Editing a minibinder against ribonuclease VapC

The target was ribonuclease VapC from Actinomycetota.

Target sequence: MGLPVLIDSSLLIAAMNARETHHGRAAAALESSATSGVLVPVTILAETMGLVGRRYGLHHQRRIWDAALGSALTILSADAALIEQARAIDRAYEDVGFGFADCMLLATCERERIARVLSFDRQLAAYRPSFAAALEVLP

Starting binder: MDELRRLVERAERHAERGFPFAAFLLLMAAFIYAFYDDDDDDDDDDDDEKRRLLRRARRVARRIV

Predicted complex (target, then binder):
Amino acid sequence: MGLPVLIDSSLLIAAMNARETHHGRAAAALESSATSGVLVPVTILAETMGLVGRRYGLHHQRRIWDAALGSALTILSADAALIEQARAIDRAYEDVGFGFADCMLLATCERERIARVLSFDRQLAAYRPSFAAALEVLP
Amino acid sequence: MDELRRLVERAERHAERGFPFAAFLLLMAAFIYAFYDDDDDDDDDDDDEKRRLLRRARRVARRIV
């Protein structure tokens, strides 16, 4: 079993659209991570479903409901404590300027003690986790 | 049409190997690709293959969801 990894919307969208510039890299990253536990924060699910609905239509968005409720996706919950931790990250990294979803993703890394993220957002690598030497942003 | 086939075949392989996450995302790519194919033409043979590939994709989706 590979170590668990979190995924963000940039990776998910690129994987779901063969016409995206980074599709090939996204598909390869998923294949390389196939034996890992790939985990989706609920805030990333919300962002991704919104993007799929707006860009590709509700027909395609509907397919994600069954996957999120079944076993194809593993969704990680969020609560007020996670939001407080995300706010602390925003304050600590004010100069980097992480967005809300990024702060929630990084807080999830801390809560789950997961130091690997599938994302095309290289800015995430500026984050210094409390439990590991660095955050690994793949691919 | 070659891209749609590749996407469906890759999704099938991941589902058979017990990797439903990767399979699901590749199925989404197949469904979205088929819907927005810019090289769309009126060739009935291409439409028949597209329909067959999409039926295969739907079968995989039922297995992994």
């Amino acid at each position: 079993m590979g170590l668990p990894v979190l995924i963000d919307s940039s990776l998910l969208i690129a994987a779901m659209n063969a016409r995206e510039t980074h599709h090939g890299r996204a598909a390869a990253a998923l294949e390389s991570s196939a034996t890992s536990g790939v985990l989706v924060p609920v805030t990333i699910l919300a962002e991704t479903m919104g993007l799929v609905g707006r860009r590709y239509g509700l027909h395609h968005q509907r397919r994600i409901w069954d996957a999120a409720l079944g076993s194809a996706l593993t969704i990680l919950s969020a609560d007020a404590a996670l939001i407080e931790q995300a706010r602390a990250i925003d304050r600590a990294y004010e100069d980097v300027g992480f967005g809300f979803a990024d702060c929630m993703l990084l807080a999830t890394c801390e809560r789950e003690r997961i130091a690997r993220v599938l994302s095309f957002d290289r800015q995430l690598a500026a984050y210094r986790p409390s439990f590991a030497a660095a955050l690994e942003v793949l691919p | 049409m070659d891209e749609l086939r590749r996407l469906v075949e890759r999704a099938e392989r991941h589902a058979e190997r017990g990797f439903p996450f990767a399979a699901f995302l590749l199925l989404m790519a197949a469904f979205i690709y088929a819907f927005y194919d810019d090289d769309d033409d009126d060739d009935d043979d291409d439409d028949d293959e597209k329909r067959r590939l999409l039926r295969r994709a739907r079968r995989v989706a039922r297995r992994i969801v």

All structures and binding outcomes here were predicted by computation, and none was measured.

Round 1 made the binder edits His14→Phe, Phe21→Ala, Phe31→Ile and Asp37→Ser. His14, in the first helix, had touched target Glu31. In the second helix, Phe21 had filled a hydrophobic pocket including target Leu30, Val38, Val40 and Leu73, and Phe31 had leaned on target Arg63. Loop residue Asp37 had paired with target Arg19. The variant was predicted to bind far worse, and the start remained the working design. Ala21 traded the pocket for a backbone hydrogen bond to target Ala72, and Ser37 lost the salt bridge, but no single cause was isolated.

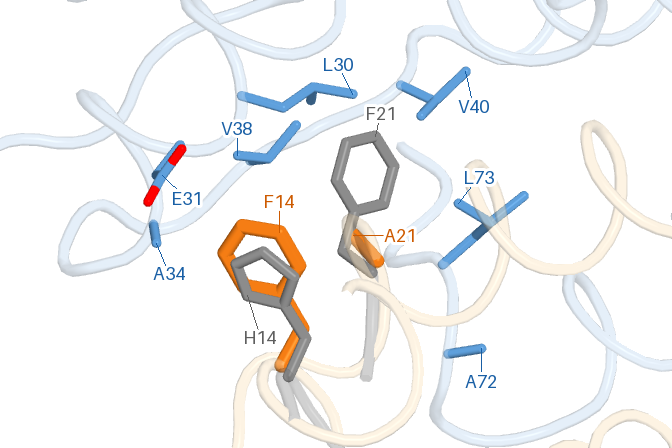
Phe21→Ala and His14→Phe near target Leu30, Glu31 and Leu73, with old side chains gray, new ones orange and target residues blue. Only one of the repeated predictions is pictured each time, with dashes for its possible hydrogen bonds; a bond that most other predictions lack is treated as absent in the text.

Round 2 tried Glu3→Arg, Tyr33→Phe and Val65→Ile, whose original residues had touched target Ala18, Arg19 and Asp66, respectively. The set was computed to be highly unfavorable and was dropped. No reliable binding pose emerged, so contacts could not explain the loss.

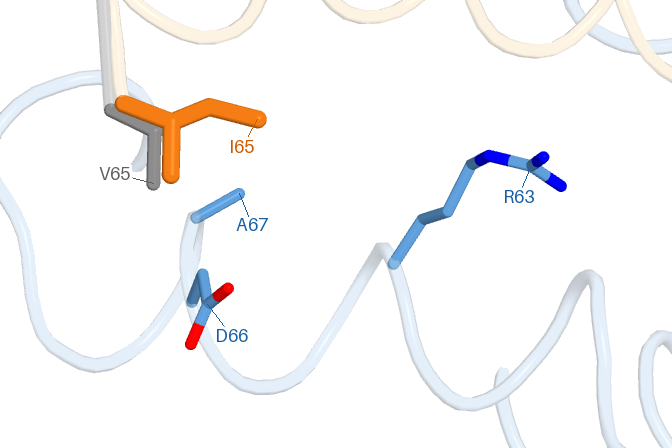
Val65→Ile near target Arg63, Asp66 and Ala67, overlaid on the earlier pose.

Round 3 combined Leu7→Arg, Phe19→Trp, Asp38→Glu and Val65→Ile. Loop residue Phe19 had rested on target Ala34 and Thr35, and Val65 on target Asp66; the others were peripheral. These edits were predicted to diminish binding sharply and were discarded. Again the pose was uncertain, with the shared Val65→Ile only a suspect.

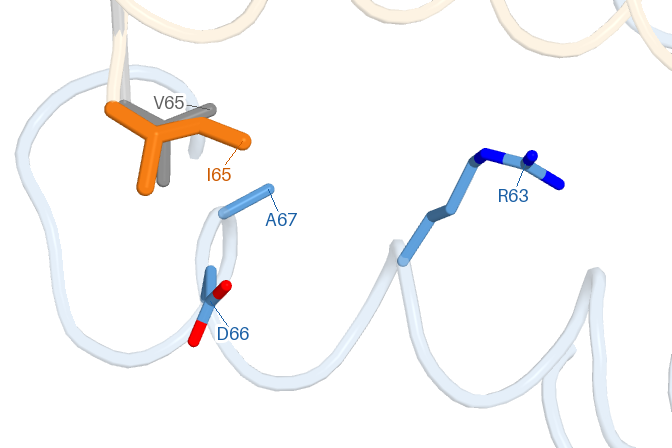
Val65→Ile beside target Asp66 and Ala67, superimposed on the earlier pose.

Round 4 introduced Leu7→Glu, Ile32→Val, Tyr33→Ile and Asp38→Asn. Ile32 had nestled against target Met16, Tyr56 and His60, and Tyr33 against target Arg19; the others had barely reached the target. Predicted to bind much worse, the variant was set aside. It had no dependable pose, though shortening Ile32 may have loosened the packing.

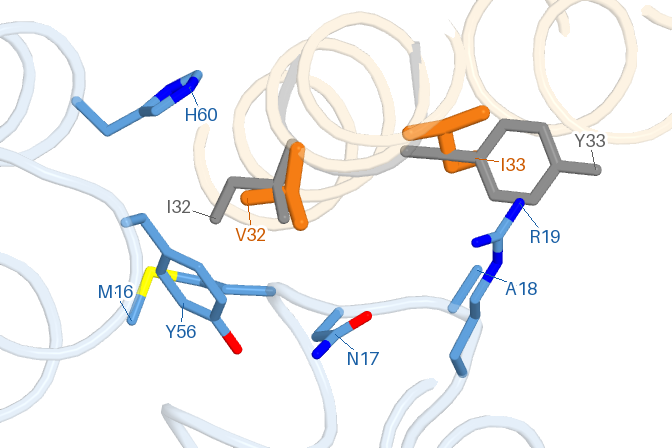
Ile32→Val and Tyr33→Ile near target Met16, Arg19, Tyr56 and His60.

Round 5 made Leu25→Val, Phe31→Trp and Ile64→Val. Leu25 had packed against target Leu12, Ala15, Met16 and Leu30, and Phe31 against target Arg63, while third-helix Ile64 had grazed target Ser71 and Ala72. The variant was predicted to bind better and became the working design. Val25 gave up Met16, Trp31 stayed on Arg63, and binder His14 and Leu26 gained a hydrogen bond and packing, respectively, with target Glu31. The smaller valine may have let the helix settle differently.

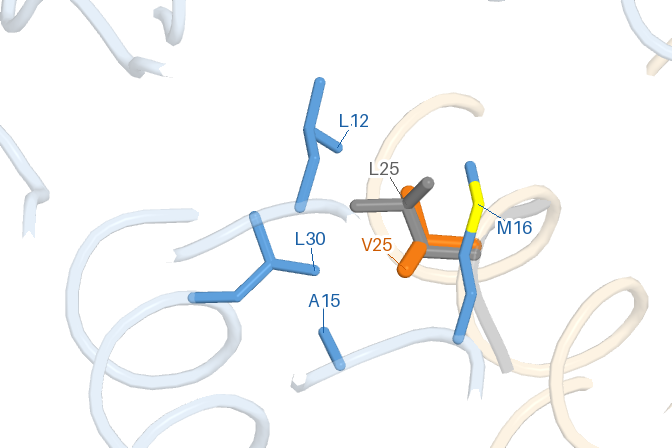
Leu25→Val among target Leu12, Ala15, Met16 and Leu30.

Round 6 tried Phe19→Asn, Phe21→Glu, Trp31→Leu and Tyr33→Ile, replacing aromatics that had met target Ala34 and Thr35, the pocket, Arg63, and Ala18 and Arg19, respectively. The combination was computed to be strongly unfavorable and was rejected. No trustworthy pose was found; burying glutamate in a hydrophobic pocket was one plausible cost.

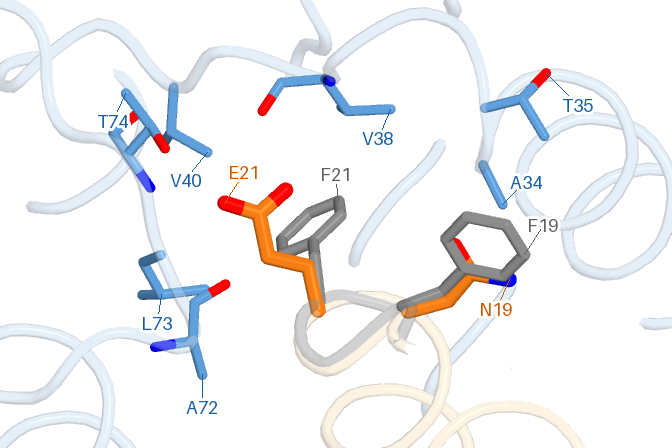
Phe21→Glu and Phe19→Asn near target Ala34, Val38 and Leu73, overlaid on the earlier pose.

Round 7 brought Phe21→Ile, Val25→Leu, Tyr36→Leu and Lys50→Glu. Phe21 had occupied the pocket, with Val25 nearby on target Leu30. Tyr36 had hydrogen-bonded to target Arg19 and Arg55 and touched Tyr56, while Lys50 had no lasting contact. Predicted binding was about the same, and the working design stood. Ile21 reached less of the pocket and Leu36 lost the hydrogen bonds, while Leu25 regained target Met16, perhaps compensating.

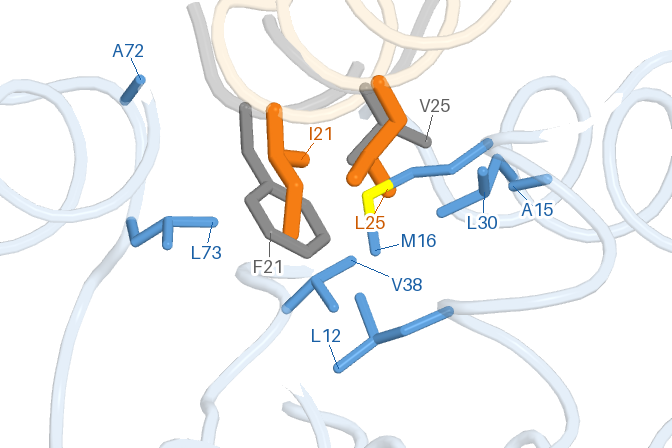
Phe21→Ile and Val25→Leu near target Met16, Leu30, Val38 and Leu73.

Round 8 made Leu26→Lys, Trp31→Glu and Val64→Ile. Leu26 had lain against target Glu31 and Trp31 against target Arg63, with Val64 at the fringe. The edits were predicted to diminish binding and were not kept. Both new charges formed salt bridges with those partners, but binder Arg58 now sat near target Arg63. Exposed ion pairs probably repaid less than the lost nonpolar packing.

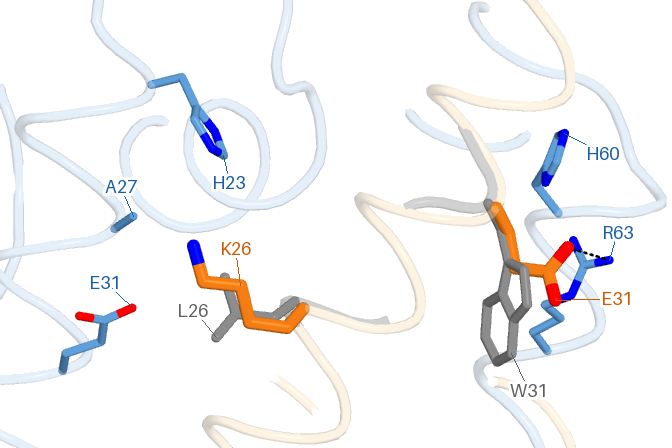
Trp31→Glu and Leu26→Lys beside target Arg63 and Glu31.

Round 9 tested Glu3→Asp, Tyr33→Arg and Phe35→Tyr. Glu3 had touched target Ala18, Tyr33 target Ala18 and Arg19, and Phe35 target His59. The set was computed to be roughly neutral and was not adopted. Tyr35 kept its contact, Asp3 lost its own, and Arg33 approached the like-charged Arg19, suggesting a forgiving edge.

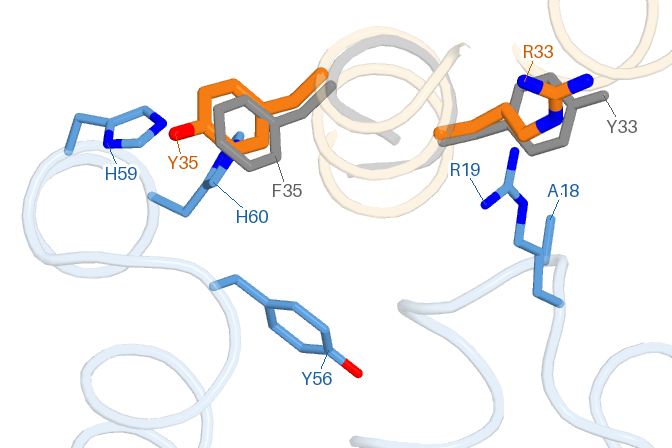
Tyr33→Arg and Phe35→Tyr near target Arg19 and His59.

Round 10 edited the second helix with Leu26→Phe, Trp31→Phe, Phe35→Asp and Tyr36→Gln. The old residues had contacted target Glu31, Arg63, His59, and Arg19, Arg55 and Tyr56, respectively. Together the edits were predicted to boost binding, and all entered the working design. Phe26 added target Ala27, Phe31 held Arg63, Asp35 hydrogen-bonded to target His59 and His60, and Gln36 to Arg19. Broader packing and polar partners for a polar rim may both have helped.

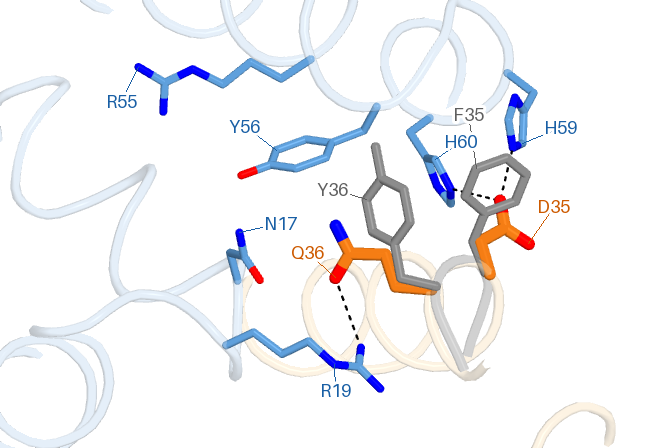
Tyr36→Gln and Phe35→Asp near target Arg19, His59 and His60.

Round 11 applied Glu3→Gln, Phe21→Ala and Asp37→Gly. Glu3 had touched target Ala18, Phe21 had filled the pocket, and Asp37 had by now only brushed target Arg19. The variant was predicted to bind about equally and was not carried forward. Ala21 again made a backbone hydrogen bond to target Ala72, and binder Val25 reached target Met16, possibly offsetting the vacated pocket. Phe21→Ala alone was therefore a doubtful explanation for round 1.

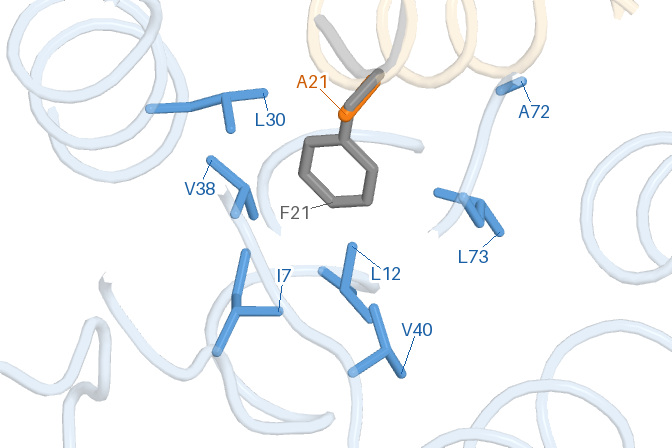
Phe21→Ala beside target Leu30, Val38, Ala72 and Leu73.

Round 12 tried Phe24→Tyr, Tyr33→Asn and Asp35→Asn. Phe24 had packed on target Arg63, Ile64, Ala67 and Leu73, Tyr33 had met target Ala18 and Arg19, and Asp35 had bonded to the target histidines. The result was computed to be unfavorable and was dropped. Asn35 kept its bonds, but binder Asn33 and Gln36 lost Arg19. Tyr24 exchanged some packing for hydrogen bonds to the target backbone, perhaps a poor trade in a nonpolar site.

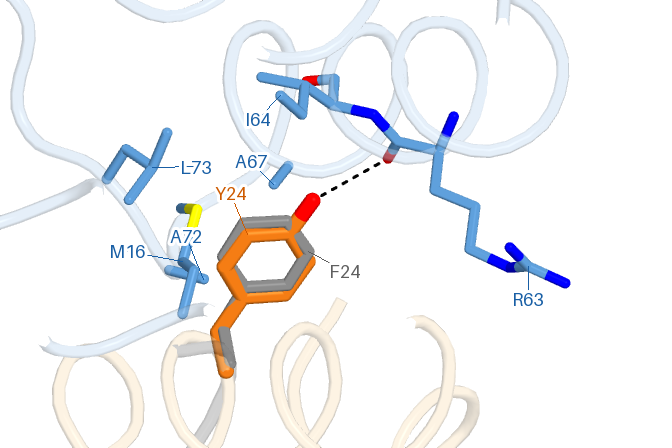
Phe24→Tyr among target Arg63, Ile64, Ala67 and Leu73.

Round 13 combined His14→Asp, Phe31→Ile and Asp35→Arg. His14 had hydrogen-bonded to target Glu31, Phe31 had covered target Arg63, and Asp35 had engaged target His59 and His60. Predicted to bind far worse, the variant was discarded. Asp14 faced a like charge, Arg35 lost the hydrogen bonds, and binder Ile32 left target Met16. Ile31 still touched Arg63 but, as in round 1, may have substituted poorly for a flat ring.

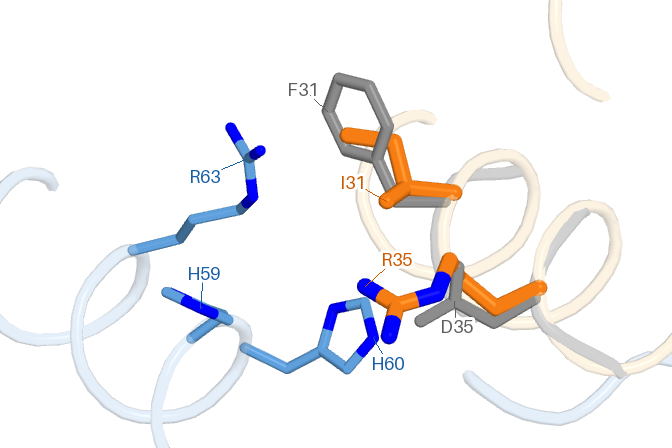
Phe31→Ile and Asp35→Arg near target His59, His60 and Arg63.

Round 14 made His14→Arg, Ala22→Ser and Asp35→Gly. His14 had bonded to target Glu31 and Asp35 to the target histidines, while Ala22 had skimmed target Leu30 and Ala34. The edits were predicted to leave binding essentially unchanged and were not retained. Arg14 kept only packing on Glu31, Ser22 touched Leu30, and Gly35 made no stable contact, so the lost hydrogen bonds appeared dispensable.

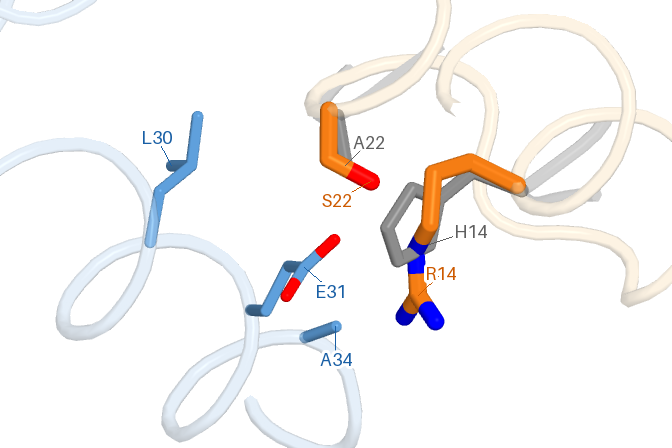
His14→Arg and Ala22→Ser near target Leu30, Glu31 and Ala34.

Round 15 introduced Phe19→Thr, Phe21→Leu, Phe24→Leu and Met28→Arg. The phenylalanines had contacted target Ala34 and Thr35, the pocket, and the patch around target Ile64, respectively; Met28 had lain among target Met16, His60, Arg63 and Ile64. This set was computed to be very unfavorable and was rejected. Both leucines covered less, Arg28 bonded to His60 but lost Ile64, and binder Phe31 and Ile32 shed contacts. The hydrophobic center had probably loosened.

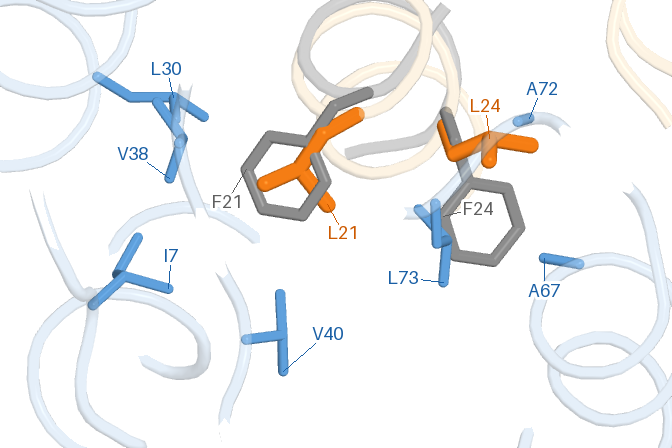
Phe21→Leu and Phe24→Leu near target Val38, Ala67 and Leu73.

Round 16 tested Leu7→Arg, Phe31→Tyr and Tyr33→Arg. Leu7 had grazed target Ala18 and His23, Phe31 had covered target Arg63, and Tyr33 had met target Ala18 and Arg19. The variant was predicted to bind worse and was not kept. Tyr31 held Arg63 and Arg7 bonded to His23, but binder Glu3, His14 and Gln36 lost their earlier interactions. Since Arg33 had been tolerated in round 9, its repulsion with Arg19 seemed an incomplete explanation.

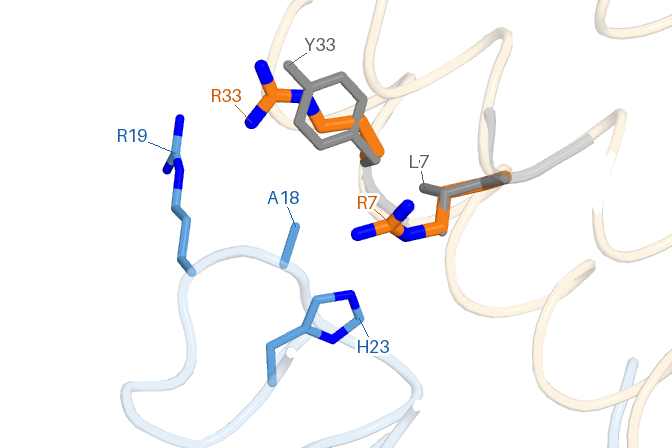
Tyr33→Arg and Leu7→Arg near target Ala18, Arg19 and His23.

Round 17 made Phe19→Ile, Phe21→Leu, Ile32→Ala and Tyr33→His. The old residues had packed on target Ala34 and Thr35, the pocket, the Met16 and His60 patch, and Ala18 and Arg19, respectively. The edits were predicted to diminish binding greatly and were dropped. Packing shrank at every edited position, which likely outweighed a new salt bridge from binder Asp35 to target Arg63.

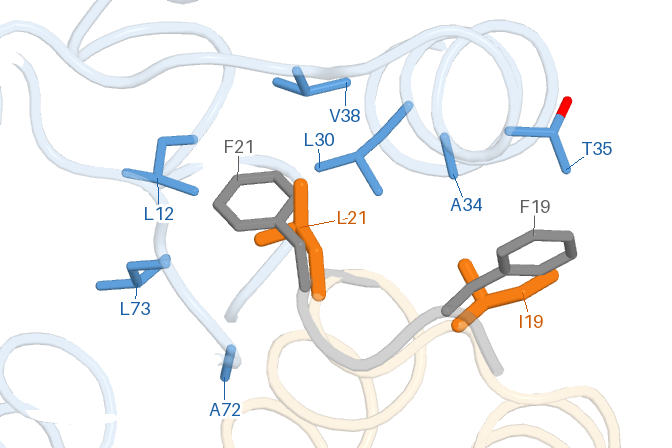
Phe21→Leu and Phe19→Ile near target Leu30, Ala34, Thr35 and Val38.

The best design was that of round 10, carrying Leu25→Val, Leu26→Phe, Phe35→Asp, Tyr36→Gln and Ile64→Val. It had a confidently modelled interface and was predicted to bind far better than the start.

Final binder: MDELRRLVERAERHAERGFPFAAFVFLMAAFIYADQDDDDDDDDDDDDEKRRLLRRARRVARRVV

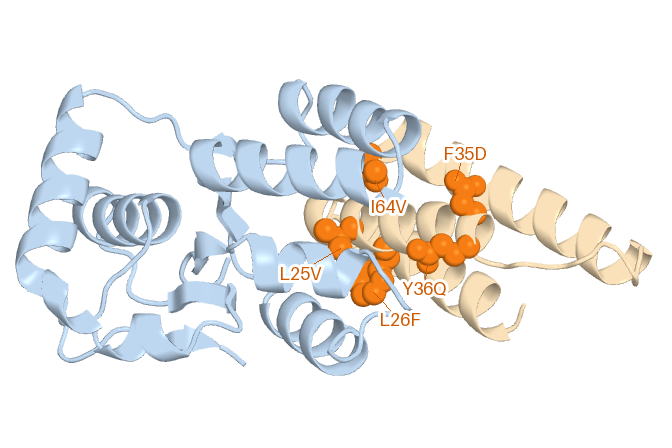
The final complex, with the target pale blue, the binder pale orange and side chains that differ from the start as orange spheres.

Overall, the predictions favored a hydrophobic second helix, with binder Phe24, Met28 and Ile32 against the target surface around Met16, His60, Arg63 and Ile64, and loop Phe19 on target Ala34 and Thr35. Every variant replacing one of these fared worse, though always alongside other edits. The gains came with Val25 near target Leu30, Phe26 over target Glu31, Phe or Trp at binder position 31 against target Arg63, and polar residues at positions 35 and 36. Phe21 filled the pocket, yet Ile and Ala were tolerated, as was losing the hydrogen bonds of His14 and Asp35. The predictions argued against burying charge at binder positions 21 or 28, placing an acid at position 14 beside target Glu31, shrinking the central side chains, and trading nonpolar packing for exposed salt bridges.